# Nanobody substitutions against a nucleotidyltransferase domain

The target is a nucleotidyltransferase domain-containing protein, and the binder is a 126-residue nanobody.

Target sequence: MDKHLSKTDCFSGYPKEISDIVSKLKEFYKPEMVILFGSWARGDYSEGSDVDFLIVKRTKRRPLWRRVDVRRIVGTDIPMDVVVYTPREFEELQKSGSAFLKDVLKEGKILYEKG

Starting nanobody: QVQLVESGGGLVQAGDSLRLSCAASGRTSSTKSMAWFRQAPGKEREFVAAIWLKLSITYYADSVRGRFTISKDNAKNTVNLRMNSLKSEDTAIYYCAASTGYDLGLLPLEGYYAYWGQGTQVTVSS

Here is the predicted structure of the unmutated complex.
């Protein structure tokens, strides 16, 4: 029998841990878009599965430092993978047929979209 | 509360191109994605293409990939489907649909869309 995760305040139907991450990103990182993908987006995650985010953010930071910036802002102990593209990089990868981006966009759920 | 009106259908020859347009009106600010579906005589309605309006993220059925292009025109609140290299198999009623949902994985699914147009006929003769 799978272990039950405690969920007291689901935001948009997600566990509180995910909604807290998204809230911090919205307030302090101010991205264009946050996409959940991977096992959490498919609903087939298990205990200890990484929470996978693709973030679209206007930034001059080199790719390596973008992950550091996000992890510092979010400050969570939960397993989390993050990829950050600029809008231009996102468009270029989509046009070039990136296999990774195709997989993300096939299953992704938009958790935040700048209005 | 969103109204969709398709236009641009007609009779064309195989190999020709055609451009469909879908005009959205009403409370369109909550609409996050739009799509084209089609239904040939005696067949189930099937997914053709979708666009997530923010960032213009596009999706295509395998049968039309490389031949059809979905795009948006922000100035006119419309979504277009440019159909190149048309085949007799593309003959169908084409429907525009719109959704307020946030799940990219559901974009190919008919049930994801709350708003539908009346459809426009495309006939491709050999």
């Amino acid at each position: 029998m799978d272990k039950h995760l405690s969920k007291t305040d689901c935001f948009s139907g997600y566990p509180k841990e995910i909604s807290d991450i998204v809230s911090k990103l919205k307030e302090f990182y101010k991205p264009e878009m946050v996409i959940l993908f991977g096992s959490w987006a498919r609903g087939d995650y298990s205990e200890g599965s990484d929470v996978d985010f693709l973030i679209v953010k206007r930034t001059k930071r080199r790719p390596l430092w973008r992950r550091v910036d996000v992890r510092r802002i979010v400050g969570t102990d939960i397993p989390m993978d993050v990829v950050v593209y600029t809008p231009r990089e996102f468009e270029e990868l989509q046009k070039s047929g990136s296999a990774f981006l195709k997989d993300v966009l096939k299953e992704g759920k938009i958790l935040y979209e700048k209005g | 509360q969103v109204q969709l009106v398709e236009s641009g259908g007609g009779l064309v020859q195989a190999g020709d191109s055609l451009r469909l347009s879908c005009a959205a009106s009403g409370r369109t600010s909550s609409t996050k994605s739009m799509a084209w579906f089609r239904q040939a005589p005696g067949k189930e309605r099937e997914f053709v293409a979708a666009i997530w309006l923010k960032l213009s993220i596009t999706y295509y059925a395998d049968s039309v990939r490389g031949r059809f292009t979905i795009s948006k025109d922000n100035a006119k609140n419309t979504v277009n489907l440019r159909m190149n290299s048309l085949k007799s198999e593309d003959t169908a009623i084409y429907y525009c649909a719109a959704s307020t949902g946030y799940d990219l994985g559901l974009l190919p699914l008919e049930g994801y869309y709350a708003y539908w147009g009346q459809g426009t006929q495309v006939t491709v003769s050999s």

The site combines target strand residues (E32, M33, I35, V56, K109, I110, E113), helical residues (F90, Q94, L105 to E107) and nearby loops. Numbering runs sequentially along each chain, not by an antibody scheme. All structures and outcomes here are computed by a model, and none comes from an assay. Each mutant is compared with the parent sequence, the best design up to that point.

## The target strands and hydrophobic patch

The first mutant combines K32D in CDR1 with Y102M in CDR3. K32 grazes target E113, while Y102 packs against target I110 and shares a backbone hydrogen bond with it. The pair is computed to be strongly unfavorable, and the model cannot place the nanobody reliably. Aspartate may repel the glutamate, or methionine may replace the ring poorly; the two effects cannot be separated.

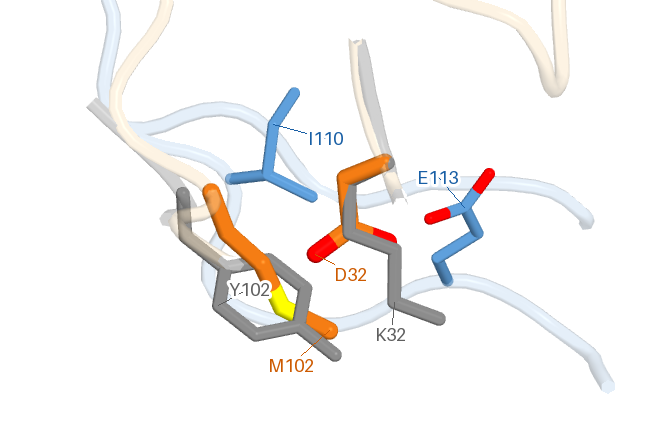
Y102M and K32D laid onto the parent's pose near target I110 and E113, with old side chains gray, new ones orange and target residues blue. Throughout, dashed lines are the polar contacts of just the one model drawn; the text counts only contacts that most of the models share.

Next come I57L in CDR2 and L104I in CDR3. I57 rests on target F90 and L105. L104 sits among target I35, L105, G108 and I110, with a backbone hydrogen bond to G108. This mutant is far less likely to bind, by the model, and has no dependable pose. Both substitutions only move a branch point, which suggests that shape matters in this patch.

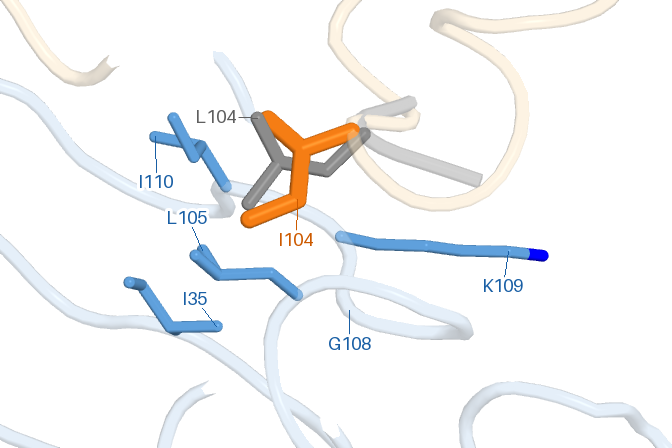
L104I among target I35, L105, G108, K109 and I110.

K32Q removes the charge from the lysine that grazes target E113. The predicted effect is neutral, so the parent sequence stays. Glutamine makes the same faint contact, suggesting that lysine contributes little. Binder L104 also loses touch with target I35, at no evident cost.

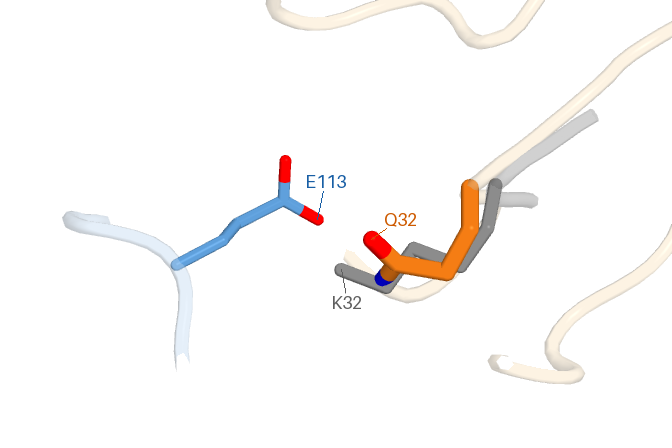
K32Q beside target E113.

L55V shortens a CDR2 leucine that packs against target M33 and V56. The mutant is predicted to bind much more weakly, and its placement is uncertain. Valine probably cannot reach the hydrophobic surface that leucine covers.

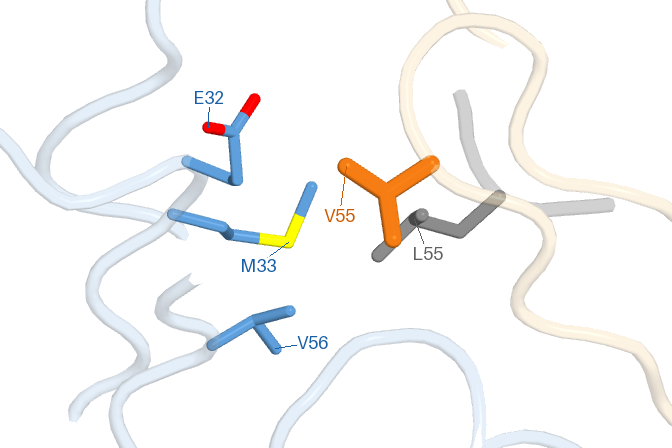
L55V near target E32, M33 and V56.

I57L now appears alone, at the residue lying on target F90 and L105. It is computed to be unfavorable, again without a trustworthy pose. Isoleucine's branch near the backbone may suit this surface better. The loss is smaller than in the earlier pair, implying that L104I adds a cost there.

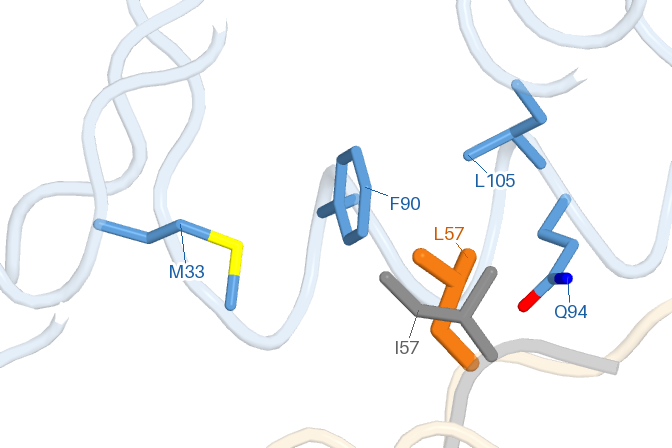
I57L near target M33, F90, Q94 and L105.

## CDR2 and the acidic rim

W52V replaces a CDR2 tryptophan that packs against target I110 and hydrogen bonds to target E113. The predicted effect is positive, and this mutant becomes the parent sequence. Valine only brushes I110, but binder K54 gains a salt bridge to target E32. Removing the bulky ring may let the loop settle more comfortably, outweighing the lost contacts.

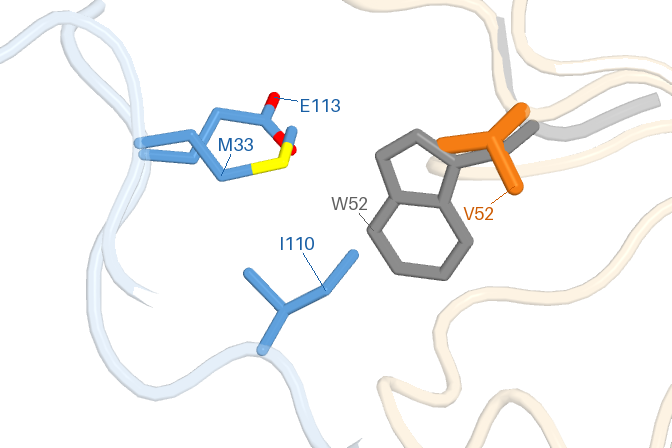
W52V near target M33, I110 and E113.

K32R and K54Y follow together. K32 still only grazes target E113. K54 has its salt bridge to target E32, packs against M33, E113 and K114, and hydrogen bonds to the K114 backbone. The mutant is predicted to bind much more tightly, and both substitutions are carried forward.

R32 forms a salt bridge with target E113 and packs against it and I110. Y54 hydrogen bonds to target E32 and lies across E32, M33, E113, K114 and G115, while binder I57 gains contact with M33. Arginine's reach and tyrosine's broad ring are both plausible contributors.

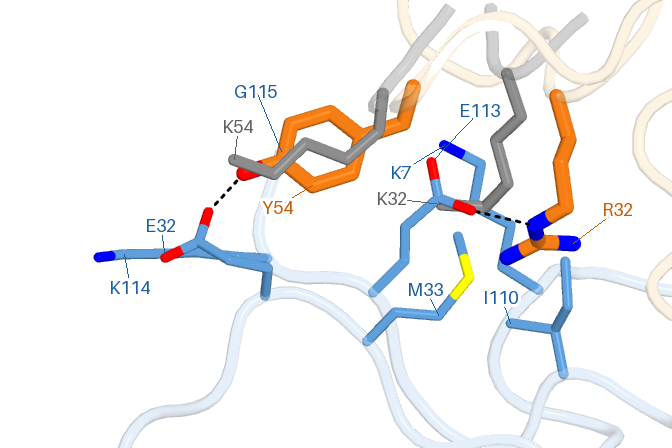
K54Y and K32R with target K7, E32, M33, I110, E113, K114 and G115.

Y54K restores the lysine at that rim, and L55F enlarges the leucine on target M33 and V56. The combination is less likely to bind, by the model. K54 regains its salt bridge, and F55 extends to target E32, P87 and F90, with a backbone hydrogen bond to Q94. However, the pose shifts: binder R32 no longer packs against target E113, nor binder I57 against M33. Either losing the tyrosine or accommodating phenylalanine could be responsible.

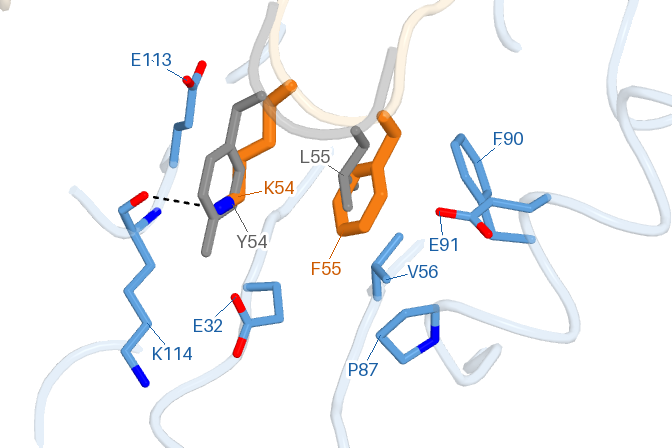
Y54K and L55F with target E32, V56, P87, F90, E91, E113 and K114.

## The CDR2 and CDR3 loops and their flanks

L109R changes a binder CDR3 leucine that has no consistent contact with the target. The substitution is computed to be favorable and joins the parent sequence. Arginine makes no lasting contact either, so the contacts do not explain the gain.

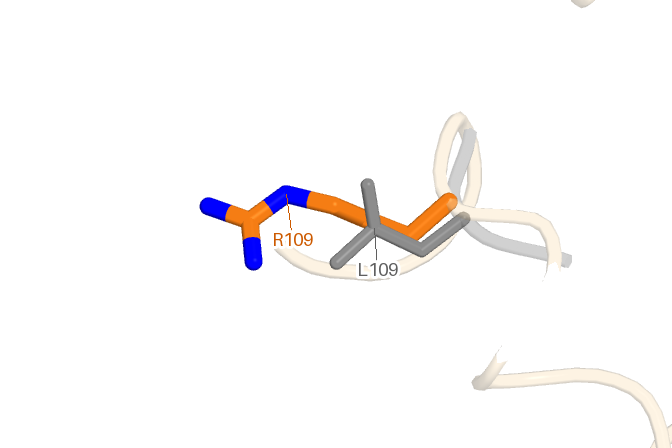
L109R, with no target residue close enough to be drawn.

V52A and Y59D both fall in CDR2. V52 brushes target I110, and Y59 packs against target L105 and hydrogen bonds to its backbone. The predicted effect is negative. Neither new residue holds on to the target. Binder L55 gains target F90, but binder R32 loses its packing on K7 and binder T58 its backbone hydrogen bond to Q94. Losing the tyrosine is a likely cause, though alanine may also be too small.

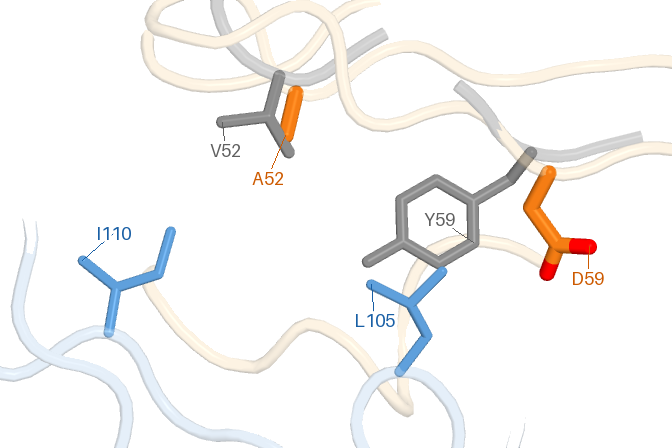
Y59D and V52A near target L105 and I110.

The next mutant pairs Y54Q, at the ring spanning target E32 and E113 to G115, with L104V, at the leucine between target I35, L105 and I110. It is far less likely to bind, by the model, which finds no convincing arrangement for the complex. Both substitutions remove packing surface, and either could account for the loss.

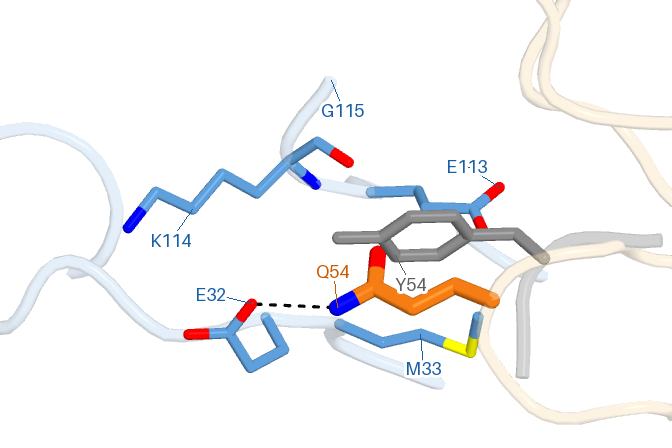
Y54Q near target E32, M33, E113, K114 and G115.

S56G alters a CDR2 serine that grazes target Q94, and D103N neutralizes the CDR3 aspartate that forms a salt bridge with target K109. The mutant is predicted to bind more weakly. G56 still grazes Q94, and N103 packs against K109 without the salt bridge. Nearby contacts rearrange, with binder Y54 leaving target M33 and binder Y102 reaching target F11. The missing charge is the simplest explanation, although glycine could also loosen CDR2.

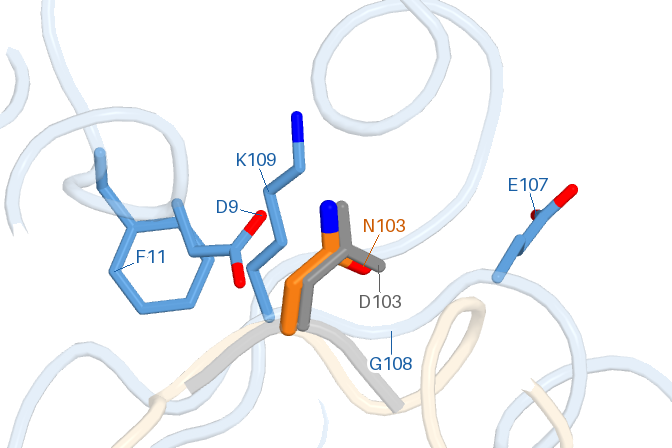
D103N near target D9, F11, E107, G108 and K109.

## The surface around target L105 and I110

I57N puts a polar amide where isoleucine covers target M33, F90 and L105, and L104F puts a ring in place of the leucine beside target I35 and I110. Together they are computed to be strongly unfavorable, leaving no reliable pose. Burying asparagine may be costly, and phenylalanine may not fit, but neither is tested alone.

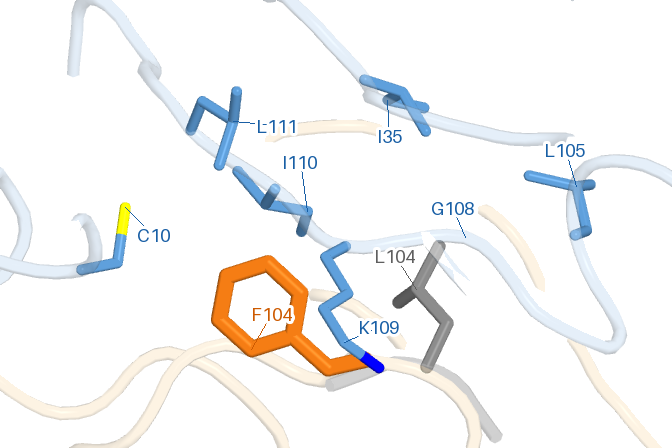
L104F laid onto the parent's pose among target C10, I35, L105, G108, K109, I110 and L111.

Y102L replaces a tyrosine that, in this parent sequence, packs against target C10, K109 and I110. The mutant is less likely to bind, by the model. Leucine keeps C10, I110 and the backbone hydrogen bond to I110, but loses K109. A flat ring probably covers this surface more fully.

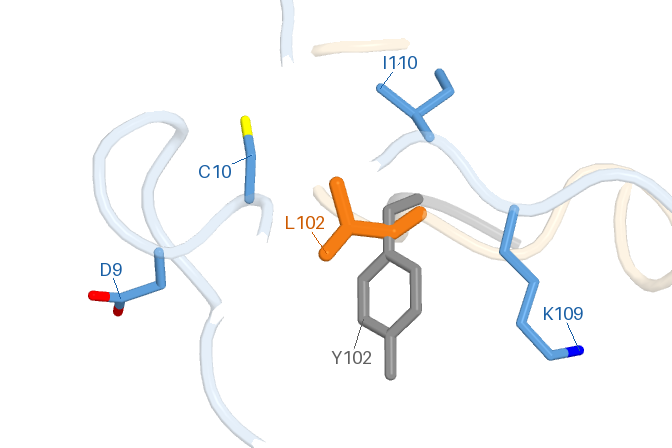
Y102L near target D9, C10, K109 and I110.

Y102K exchanges the same ring, on target C10, K109 and I110, for a flexible, charged chain. The predicted effect is negative. Only the packing and backbone bond with I110 remain, and binder R32 loses its packing on target K7. Repulsion from target K109 is possible, but reduced packing would explain both this result and Y102L.

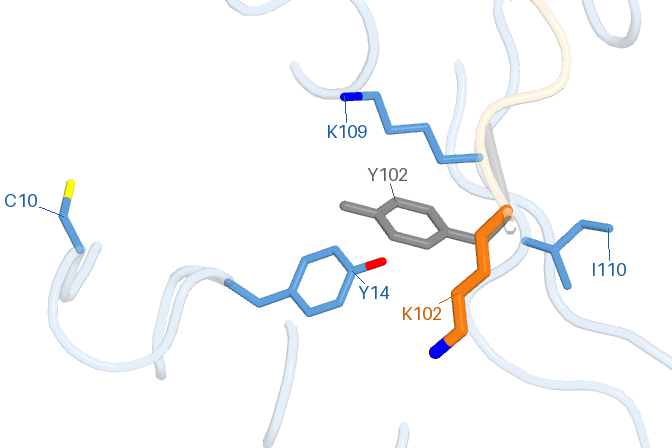
Y102K near target C10, Y14, K109 and I110.

L104V on its own shortens the leucine that contacts target I35, L105, G108 and I110. It is predicted to bind much more weakly, so it could suffice to explain the loss when paired with Y54Q. Valine keeps the backbone bond to G108 and loses only I35. Because that contact also disappears harmlessly with K32Q, the cause is more likely a poorer fit to the pocket as a whole.

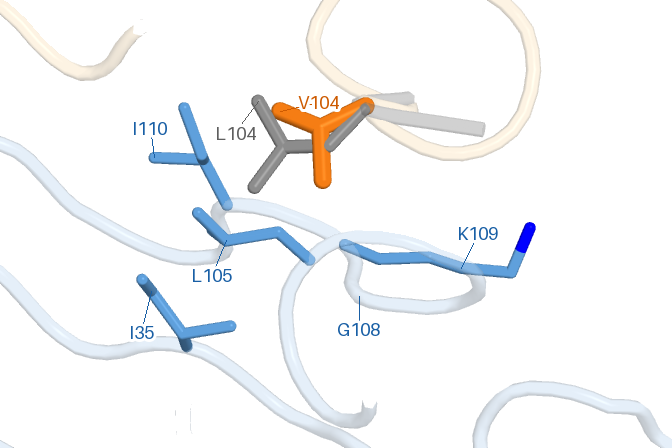
L104V among target I35, L105, G108, K109 and I110.

## What the target asks of a binder

The best design carries K32R, W52V, K54Y and L109R. It is predicted to bind much more tightly than the starting nanobody, with a confidently modelled interface.

Final nanobody: QVQLVESGGGLVQAGDSLRLSCAASGRTSSTRSMAWFRQAPGKEREFVAAIVLYLSITYYADSVRGRFTISKDNAKNTVNLRMNSLKSEDTAIYYCAASTGYDLGLLPREGYYAYWGQGTQVTVSS

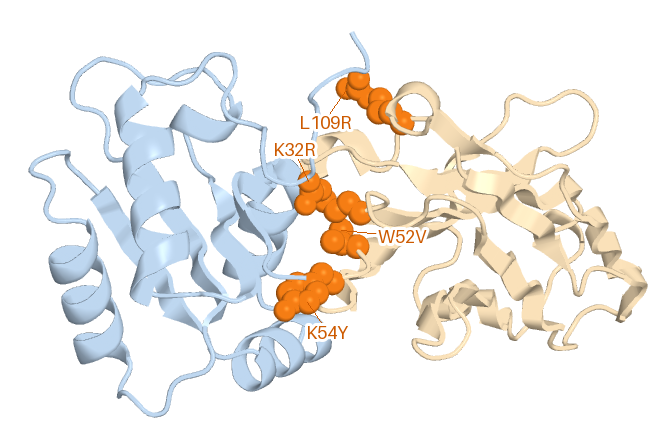
The whole final complex, with the target pale blue, the binder pale orange and side chains that differ from the start as orange spheres.

The predictions favor a closely fitted hydrophobic core: binder L55 on target M33 and V56, I57 on M33, F90 and L105, and L104 between I35, L105 and I110. Binder Y102 and L104 also make backbone hydrogen bonds to target I110 and G108, and position 102 does best with its aromatic ring.

Around that core, the model prefers binder R32 against target E113, Y54 across E32 and E113 to G115, Y59 on L105, and D103 against K109, although the support for each comes from paired substitutions. It also prefers valine to tryptophan at binder position 52 and, for unclear reasons, arginine to leucine at 109.

The changes to avoid, by these predictions, are shortening binder L55 or L104, moving the branch of I57, and replacing Y102 with leucine or lysine. Even conservative hydrophobic swaps in the core carry a computed cost.